# Refining a Minibinder Against Coatomer Subunit Zeta

The target was coatomer subunit zeta from Protostomia, part of the coat that shapes certain transport vesicles in cells. The binder was a minibinder of 66 residues. Structures and outcomes here were all computed, not measured, so every binding effect is a prediction.

Target sequence: MPAVREPTLYAIKAILILDSDGKRILAKYYDNTFPTLKAQLDFEKKLFSKTNKTSYAEITLFEGANCVHRSSSDIFFYVIGDANENELILMSALTCLHDSISHILRGNIEKKPLMDNLDLVFLAVDELCDGGIILECDSTALASRVGFKSEDMSISEQTMSQALQAAKEQLKMSLLRG

Starting binder sequence: DSVEPLLEAFAEELAEDFEEENGGKKKVSFKVFRYRRRGKNRLRVILEVRIDDDEFYYGFTIKAEQ

The predicted pose of the binder on its target:
């Protein structure tokens, strides 16, 4: 087991949420195992094809990665780790992901409610895991932190435009590598 | 007051930049799917992304700082 005290320990390679056709709803890749969008999409298609028959949590070793996964209704959840990673850690992350999204959707884990709250779902994934490191394993705490906070923005259009421009290069690198 | 036109312009500019950088080899579009204000200086944005025949969603949060 890698030393827990070292900040270079990364348990999670990717987190995926796919629909019933195997199409990407959400994907976070935390390392360079799948360095291009094409490689990621190819991996997701093959993984879905191999795993889409199971509703209970299951562990599948696939293409050198340890894939823990489950489905609920028409939504398929995946947590991907190194082949040598402790499956219990990956399963704990999968459970937290699923349960926190269940809290957000008030138990109605279906495509329409998920899409209606996709902004909260993306935030929940980012609260769970950053850079491959698990940040939070308590689904109730995670769901409460991503809860809706409706406040008027007090930021000028010029300031918002500057923030968008600053983010543009990072988005291009994240979306368009390869 | 409304951020929606600003986000739509941003999505259009991003697509133009992407197509320029890839030499027009891939057709790209971005559409603002959803956005939500979070606190006084953060905005969560979900884009619908289409690159040739591939279609998916991408989410990010921007923070405007002083």
């Amino acid at each position: 087991m890698p030393a827990v005290r070292e900040p270079t320990l990364y348990a999670i390679k990717a987190i995926l949420i796919l629909d019933s056709d195997g199409k990407r709803i959400l994907a976070k890749y935390y390392d360079n195992t799948f360095p291009t969008l094409k490689a990621q999409l190819d991996f997701e298609k093959k993984l879905f094809s191999k795993t889409n028959k199971t509703s209970y949590a299951e562990i599948t070793l696939f293409e050198g990665a340890n894939c823990v996964h489950r489905s609920s209704s028409d939504i398929f959840f995946y947590v991907i780790g190194d082949a040598n990673e402790n499956e219990l850690i990956l399963m704990s992350a999968l459970t937290c992901l699923h349960d926190s999204i269940s809290h957000i959707l008030r138990g109605n884990i279906e495509k329409k409610p998920l899409m209606d709250n996709l902004d909260l779902v993306f935030l929940a994934v980012d609260e769970l895991c950053d850079g491959g490191i698990i940040l939070e394993c308590d689904s109730t705490a995670l769901a409460s932190r991503v809860g809706f906070k409706s406040e008027d923005m007090s930021i000028s259009e010029q300031t918002m435009s500057q923030a968008l421009q600053a983010a543009k290069e990072q988005l291009k690198m994240s979306l368009l590598r390869g | 007051d409304s951020v929606e036109p600003l986000l739509e312009a941003f999505a259009e500019e991003l697509a133009e930049d992407f197509e320029e950088e890839n030499g027009g080899k891939k057709k790209v579009s971005f559409k603002v799917f959803r956005y939500r204000r979070r606190g006084k200086n953060r905005l969560r944005v979900i884009l619908e992304v289409r690159i040739d025949d591939d279609e998916f969603y991408y989410g990010f949060t921007i923070k405007a700082e002083q």

The target site was built largely from helices. Its greasy surface included M115, L118, F122 and L123 in one region and M160, L164, L171 and L175 in another, with L37 and L41 nearby. Charge lay around these patches: D116, D119 and D126 were acidic, while K168 and K172 were basic. A loop from S150 to I155 bordered the site.

The binder met this surface with one helix and a three-stranded sheet. On the helix, L6, L7, F10 and L14 covered nonpolar target residues, while E13, D17 and E21 faced the target's lysines. On the sheet, F33, I46 and Y57 lay against L118, and F56 sat among R24, L37 and L175. Each round below altered the template, meaning the best design so far.

## 1. N41Q and F56Y

Against the target, the N41Q and F56Y form was predicted to perform worse than the template, which stayed the starting design. N41, in a loop, had rested on the target's I155. F56, on strand 3, had packed against R24, L37 and L175. The model could not place the altered binder with confidence, so its new contacts cannot be read. One possible reason is that tyrosine brought a polar hydroxyl into a largely greasy pocket, but the two changes were not separated.

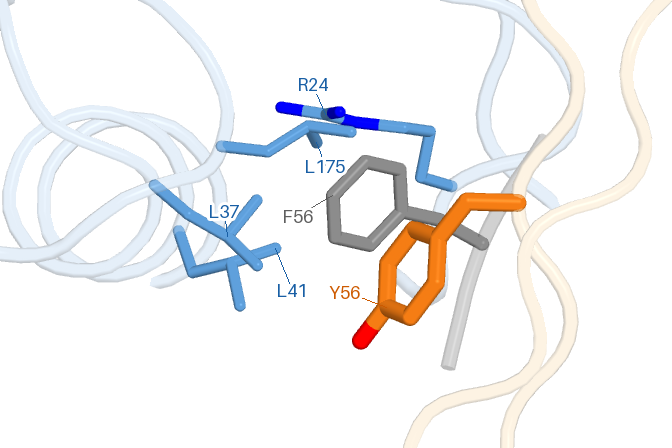
Close-up of F56Y, with the old side chain gray, the new one orange and target residues R24, L37, L41 and L175 blue. Each close-up shows one of several predicted models, with close polar atoms joined by dashes; the description keeps to bonds found in a majority of the models.

## 2. A9E, F18Y, R34Q and G59S

Per the model, binding after A9E, F18Y, R34Q and G59S moved neither up nor down, and the template was kept. On strand 1, R34 had hydrogen-bonded through its side chain to the backbone of M115 and D116 while packing on D116 and D119. Q34 gave up the positive charge but hydrogen-bonded to the backbone of M115, D116, L118 and D119. On the helix, Y18 still covered L176, and E9, like A9, had no steady target contact. S59, on strand 3, settled against F122. The polar contacts of Q34 may have made up for the lost charge.

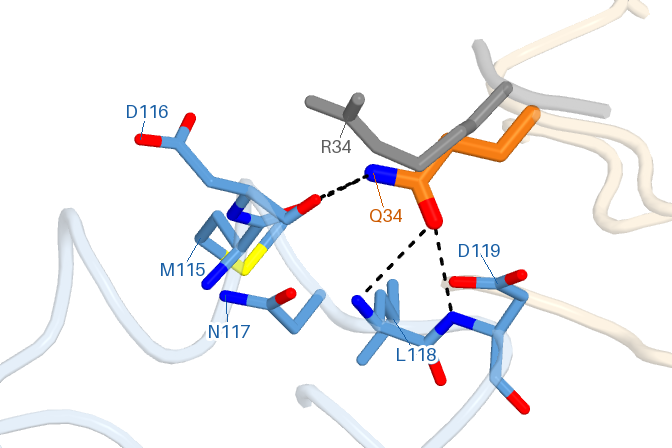
Close-up of R34Q with target residues M115, D116, N117, L118 and D119.

## 3. R38Q and Y58H

The affinity of the R38Q and Y58H variant for the target was estimated to be higher than that of the template, and the pair was carried forward. R38, on strand 1, had made only slight contact with L123, R145 and K149. Q38 was no more engaged, touching L123 and S150 lightly. On strand 3, Y58 had packed on L171, whereas H58 packed on L175. Removing a positive charge close to R145 and K149 may have eased repulsion, though the pair was tested together and neither change can claim the gain.

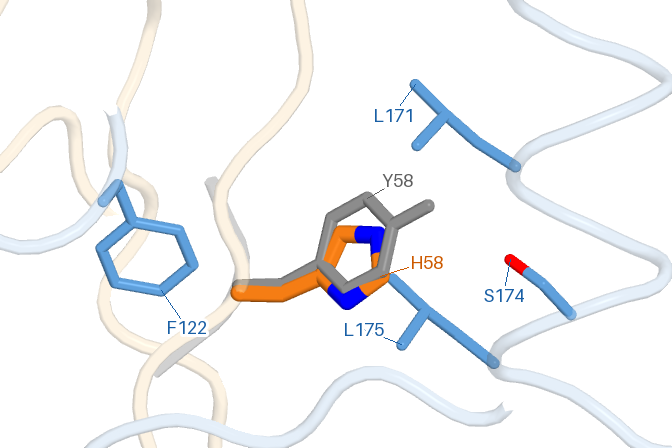
Close-up of Y58H with target residues F122, L171, S174 and L175.

## 4. R37M and K40L

With R37M and K40L, the binder was predicted to bind the target just as tightly as the template, which did not change. R37, near the end of strand 1, had packed on the target's M153. M37 kept that contact, and its own backbone hydrogen-bonded to S150. K40, in the following loop, had lightly touched M153 and I155; L40 made similarly slight contact with E151 and I155. Two positive charges were gone, yet neither had been paired with a target acid, which may be why their loss cost little.

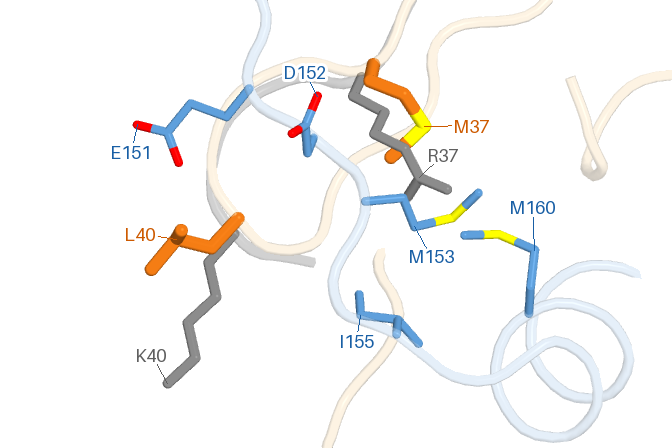
Close-up of R37M and K40L with target residues E151, D152, M153, I155 and M160.

## 5. F56Y and K63E

For F56Y with K63E, the predicted call was worse, and the template stood. Here the pose could be read. Y56 still packed on R24 and L37, but its packing on L175 gave way to a side-chain hydrogen bond to that residue's backbone. K63, late in strand 3, had barely met A163, and E63 did the same. Elsewhere, R36 lost its packing on D119 and Y57 its packing on I25, while H58 gained a hydrogen bond to S174. The added hydroxyl may suit this nonpolar pocket poorly, although K63E could have contributed.

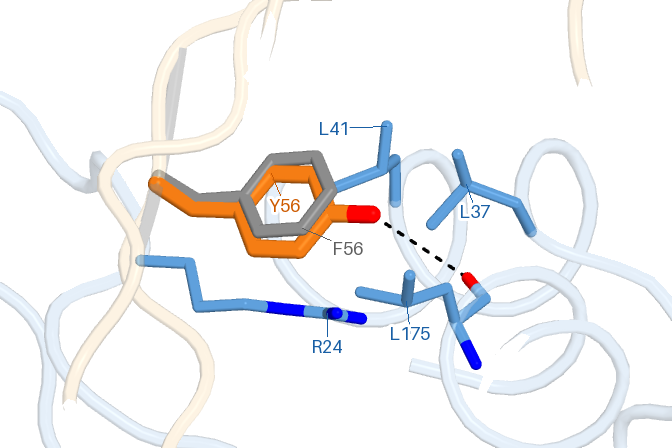
Close-up of F56Y with target residues R24, L37, L41 and L175.

## 6. E13H, F30W, F33L and N41I

The modelled interaction between the target and the E13H, F30W, F33L and N41I variant suffered, so none of the four changes was kept. In the template, E13 on the helix formed a salt bridge with K168 and a hydrogen bond with Q165. On strand 1, F30 packed on L175 and F33 on M115 and L118. N41 only grazed I155. No reliable placement emerged for the variant, so its contacts offer no explanation. Replacing E13 did remove a negative charge that had faced a lysine, a plausible cost among four untested possibilities.

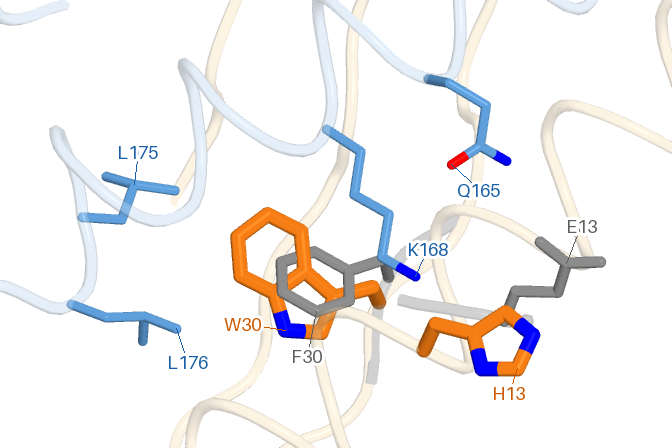
Close-up of F30W and E13H with target residues Q165, K168, L175 and L176.

## 7. F18V, F56Y, A64L and E65D

Against the target, the form carrying F18V, F56Y, A64L and E65D was predicted to perform worse than the template, which remained in place. V18 still packed on L176, though with a smaller side chain than phenylalanine. Y56 kept R24 and L37 but lost L175. L64, in the loop after strand 3, stayed on I155, and D65 dropped a faint contact with T159. D17 on the helix also lost its packing and salt bridge with K172, while V3, L14 and R37 gained nonpolar contacts. The lost charge pairing may have mattered, but four changes together leave the cause open.

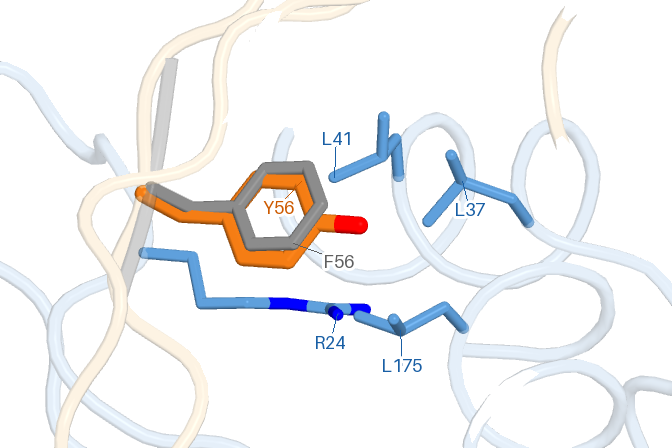
Close-up of F56Y with target residues R24, L37, L41 and L175.

## 8. F33Y

Per the model, binding after F33Y alone moved neither up nor down relative to the template, so phenylalanine stayed. F33, on strand 1, had packed on M115 and L118. Y33 held both contacts and added a side-chain hydrogen bond to the backbone of M115. The aromatic ring was retained, and the extra polar contact was apparently too small a benefit to shift the prediction.

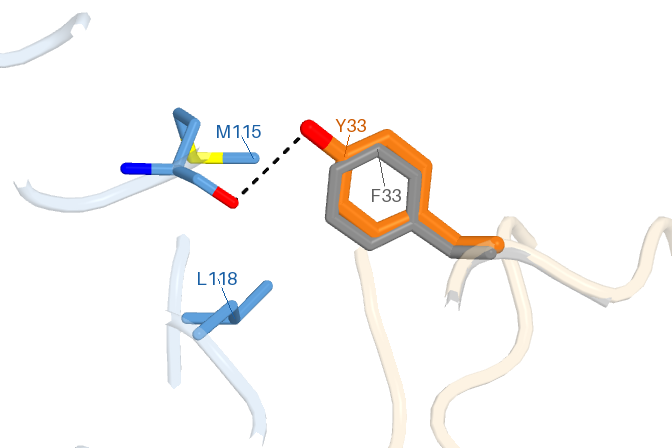
Close-up of F33Y with target residues M115 and L118.

## 9. R34Q, K40R, R44E and D54G

The affinity of the variant with R34Q, K40R, R44E and D54G was estimated to be lower than that of the template, which was retained. Q34 again hydrogen-bonded to the backbone of M115, D116, L118 and D119, and R40 only skimmed the D152–I155 loop. On strand 2, R44 had packed on D119, F122 and L123; E44 kept only D119. On strand 3, D54 had packed on L41 and paired with the target's K45, and G54 lost both contacts. An acid beside D119 and a missing partner for K45 both look unfavorable on charge grounds, but their shares cannot be divided.

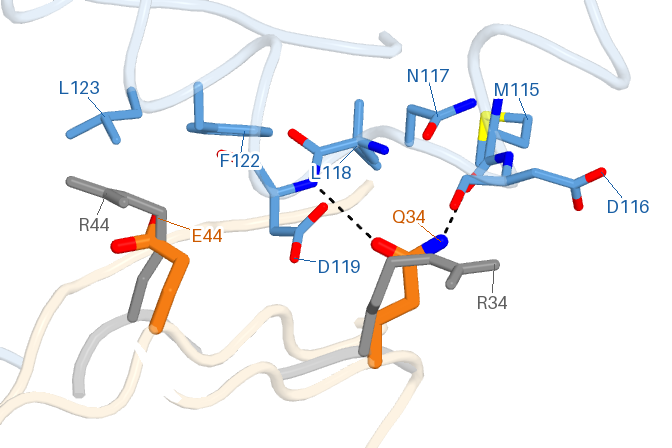
Close-up of R34Q and R44E with target residues M115, D116, N117, L118, D119, F122 and L123.

## 10. D1K and G59L

With D1K and G59L, the binder was predicted to bind the target less tightly than the template did, and the template was unchanged. Residue 1, at the flexible start of the chain, had no steady target contact before or after. G59, on strand 3, had only brushed K28 and F122, whereas L59 packed on F122. Y57 nearby lost its contact with I25. The much bulkier leucine may have disturbed its surroundings, so a new greasy contact need not bring a net gain. D1K was not tested separately.

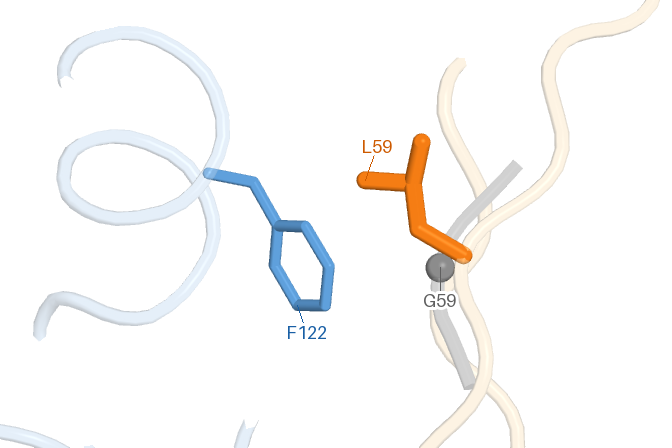
Close-up of G59L with target residue F122.

## 11. S2M, R34K, F60L and A64I

For S2M, R34K, F60L and A64I together, the predicted call was better, and all four entered the template. M2, near the chain start, lightly touched E157, where S2 had no steady contact. K34 kept the positive charge facing D116 and D119 and still hydrogen-bonded to the backbone of D116, though no longer to that of M115. L60, on strand 3, held L171 with a smaller side chain. I64 kept I155 and reached T159. V3 gained M160, while L7 lost L164 and I62 lost M160. The larger nonpolar side chain at 64 may have helped, but the gain belongs to the set.

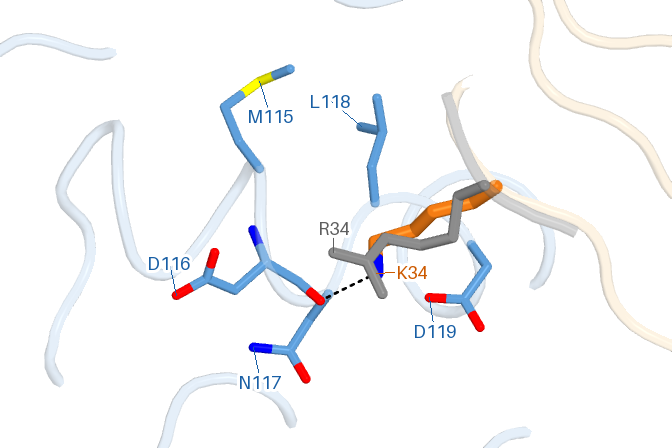
Close-up of R34K with target residues M115, D116, N117, L118 and D119.

## 12. I62V

The modelled interaction between the target and the I62V variant was essentially unaffected, so isoleucine stayed in the template. I62, on strand 3, had packed on A163 and L164, and V62 did the same. Elsewhere L7 regained L164, while F10 lost L171 and R37 lost M153. Valine is only slightly smaller than isoleucine and equally nonpolar, which fits the unchanged prediction.

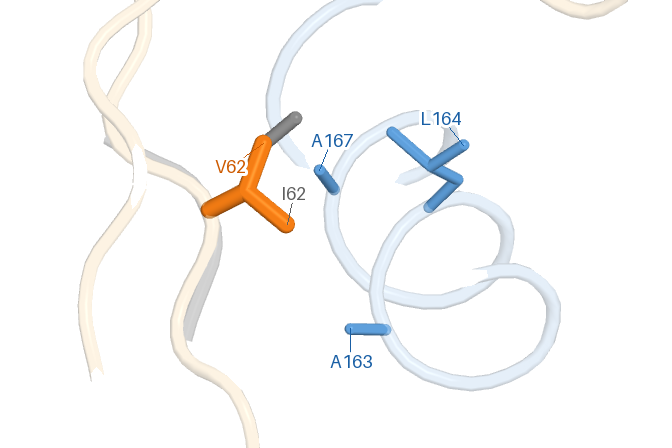
Close-up of I62V with target residues A163, L164 and A167.

## 13. T61I

Against the target, the T61I form was predicted to perform better than the template, and it became the new one. This strand 3 residue had no steady target contact as threonine or as isoleucine. Other contacts shifted: R44 gained F122, I62 gained A167, and Y57 formed a backbone-to-backbone hydrogen bond with R24, while F18 lost K172 and R37 lost M153. As a single change, T61I can be credited with the predicted gain, but no direct contact explains it.

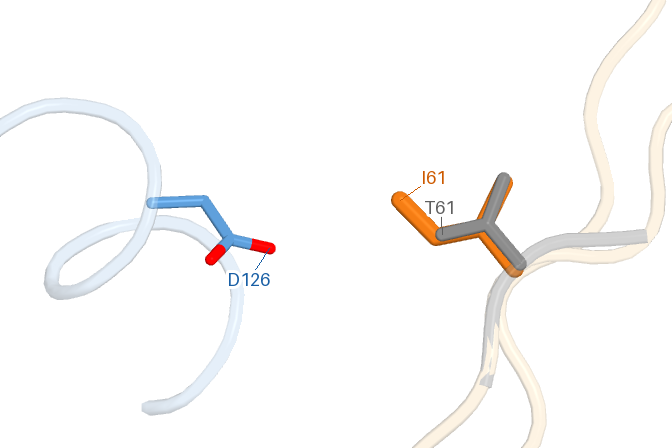
Close-up of T61I with target residue D126.

## 14. F33Y

Per the model, binding after F33Y, now tried in the newer template, again moved neither up nor down, and F33 was kept. Y33 packed on M115 and L118 as before and hydrogen-bonded through its side chain to the backbone of M115. On the helix, L14 gained K168, and F18 and E21 gained K172; I62 lost A167. The result matched the earlier test, suggesting that this position needs the aromatic ring's packing more than it needs a hydroxyl.

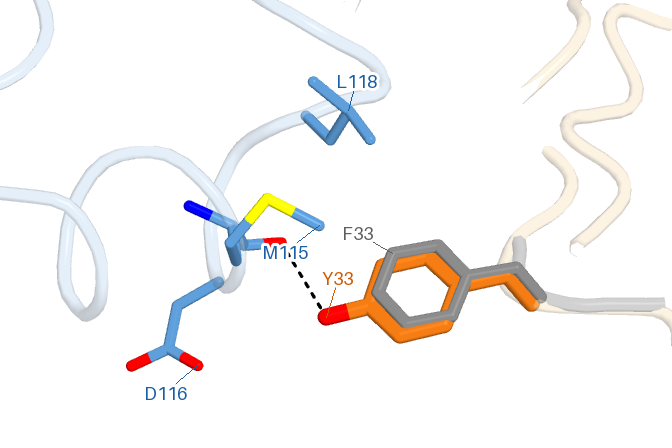
Close-up of F33Y with target residues M115, D116 and L118.

## 15. F56L

The affinity of the F56L variant was estimated to be lower than that of the template, so phenylalanine was retained. F56 had packed on R24, L37, L41 and L175. L56 kept the first three but lost L175. L7, L14 and E21 gained helix contacts, while Y57 lost its backbone hydrogen bond with R24. Leucine is nonpolar too, so greasiness alone was not enough; the likely shortfall was the size and flat aromatic surface of phenylalanine.

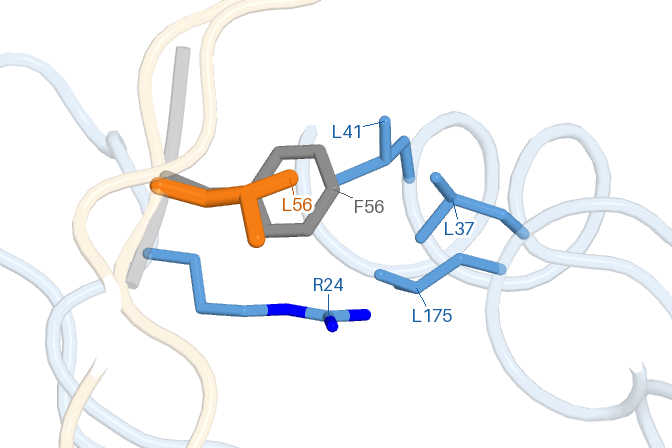
Close-up of F56L with target residues R24, L37, L41 and L175.

## 16. Y57I

With Y57I, the binder was predicted to bind the target far less tightly, and the template was left as it stood. Y57, on strand 3, had packed on I25, M115 and L118 and shared a backbone-to-backbone hydrogen bond with R24. I57 kept that bond, along with I25 and M115, but exchanged L118 for F122. The contact list changed little for so large a predicted loss. The missing aromatic ring is the likeliest reason, though the contacts alone do not prove it.

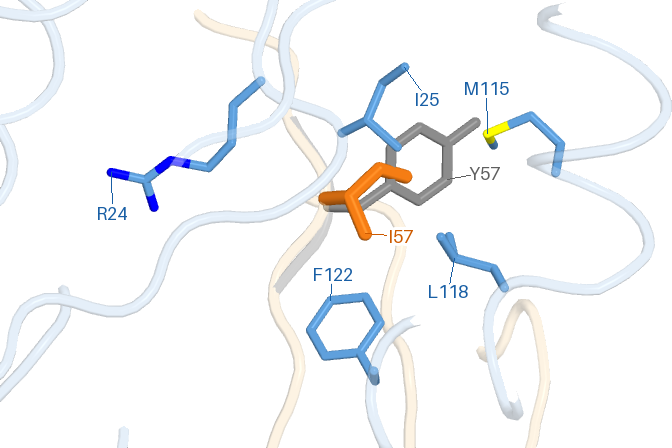
Close-up of Y57I with target residues R24, I25, M115, L118 and F122.

## The final design

The best design was the template set in round 13. It carried S2M, R34K, R38Q, Y58H, F60L, T61I and A64I, and was predicted to bind far better than the starting design.

Final binder sequence: DMVEPLLEAFAEELAEDFEEENGGKKKVSFKVFKYRRQGKNRLRVILEVRIDDDEFYHGLIIKIEQ

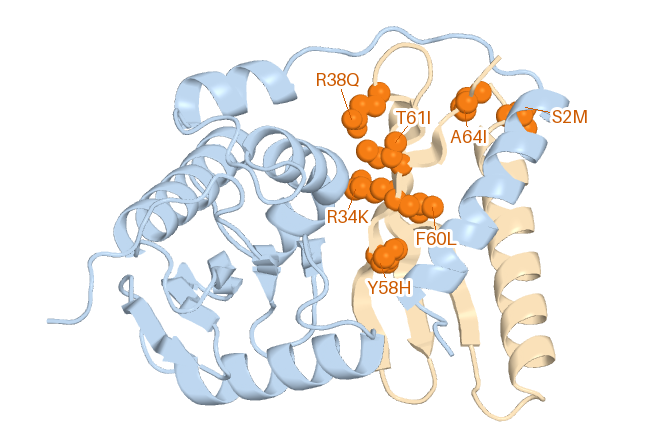
The whole final complex, with the target pale blue, the binder pale orange and the side chains that differ from the start shown as orange spheres.

## What this target wants from a binder

The predictions favor aromatic side chains at the center of strand 3. Position 57 gave the clearest lesson: tyrosine against I25, M115 and L118 was strongly preferred to isoleucine. At 56, phenylalanine suited the pocket of R24, L37, L41 and L175. Leucine alone was predicted to be worse, and tyrosine fared worse in all three of its trials, though always with other changes. Position 33 was more tolerant, accepting phenylalanine or tyrosine against M115 and L118.

Around this core, the predictions favor modest nonpolar side chains. Isoleucine and valine were interchangeable at 62, and isoleucine at 61 helped without touching the target. Leucine at 60 and isoleucine at 64 belonged to a successful set, so their separate worth is unknown.

Charge should complement the target. Acids at 13, 17 and 21 suit K168 and K172, while bases at 34, 36 and 44 suit the acidic stretch around D116, D119 and D126. Lysine at 34 came with a gain, but glutamine there also held its ground in one combination, so a positive charge may not be essential. Acid at 44 and the loss of D54 are best avoided, with the caution that they were tested together.

Finally, the predictions warn against counting contacts alone. Leucine at 59 gained packing in a variant that fared worse, while isoleucine at 61 gained none and fared better. Sound advice is to keep the aromatic core, match the charges around it, and test changes singly where the cause matters.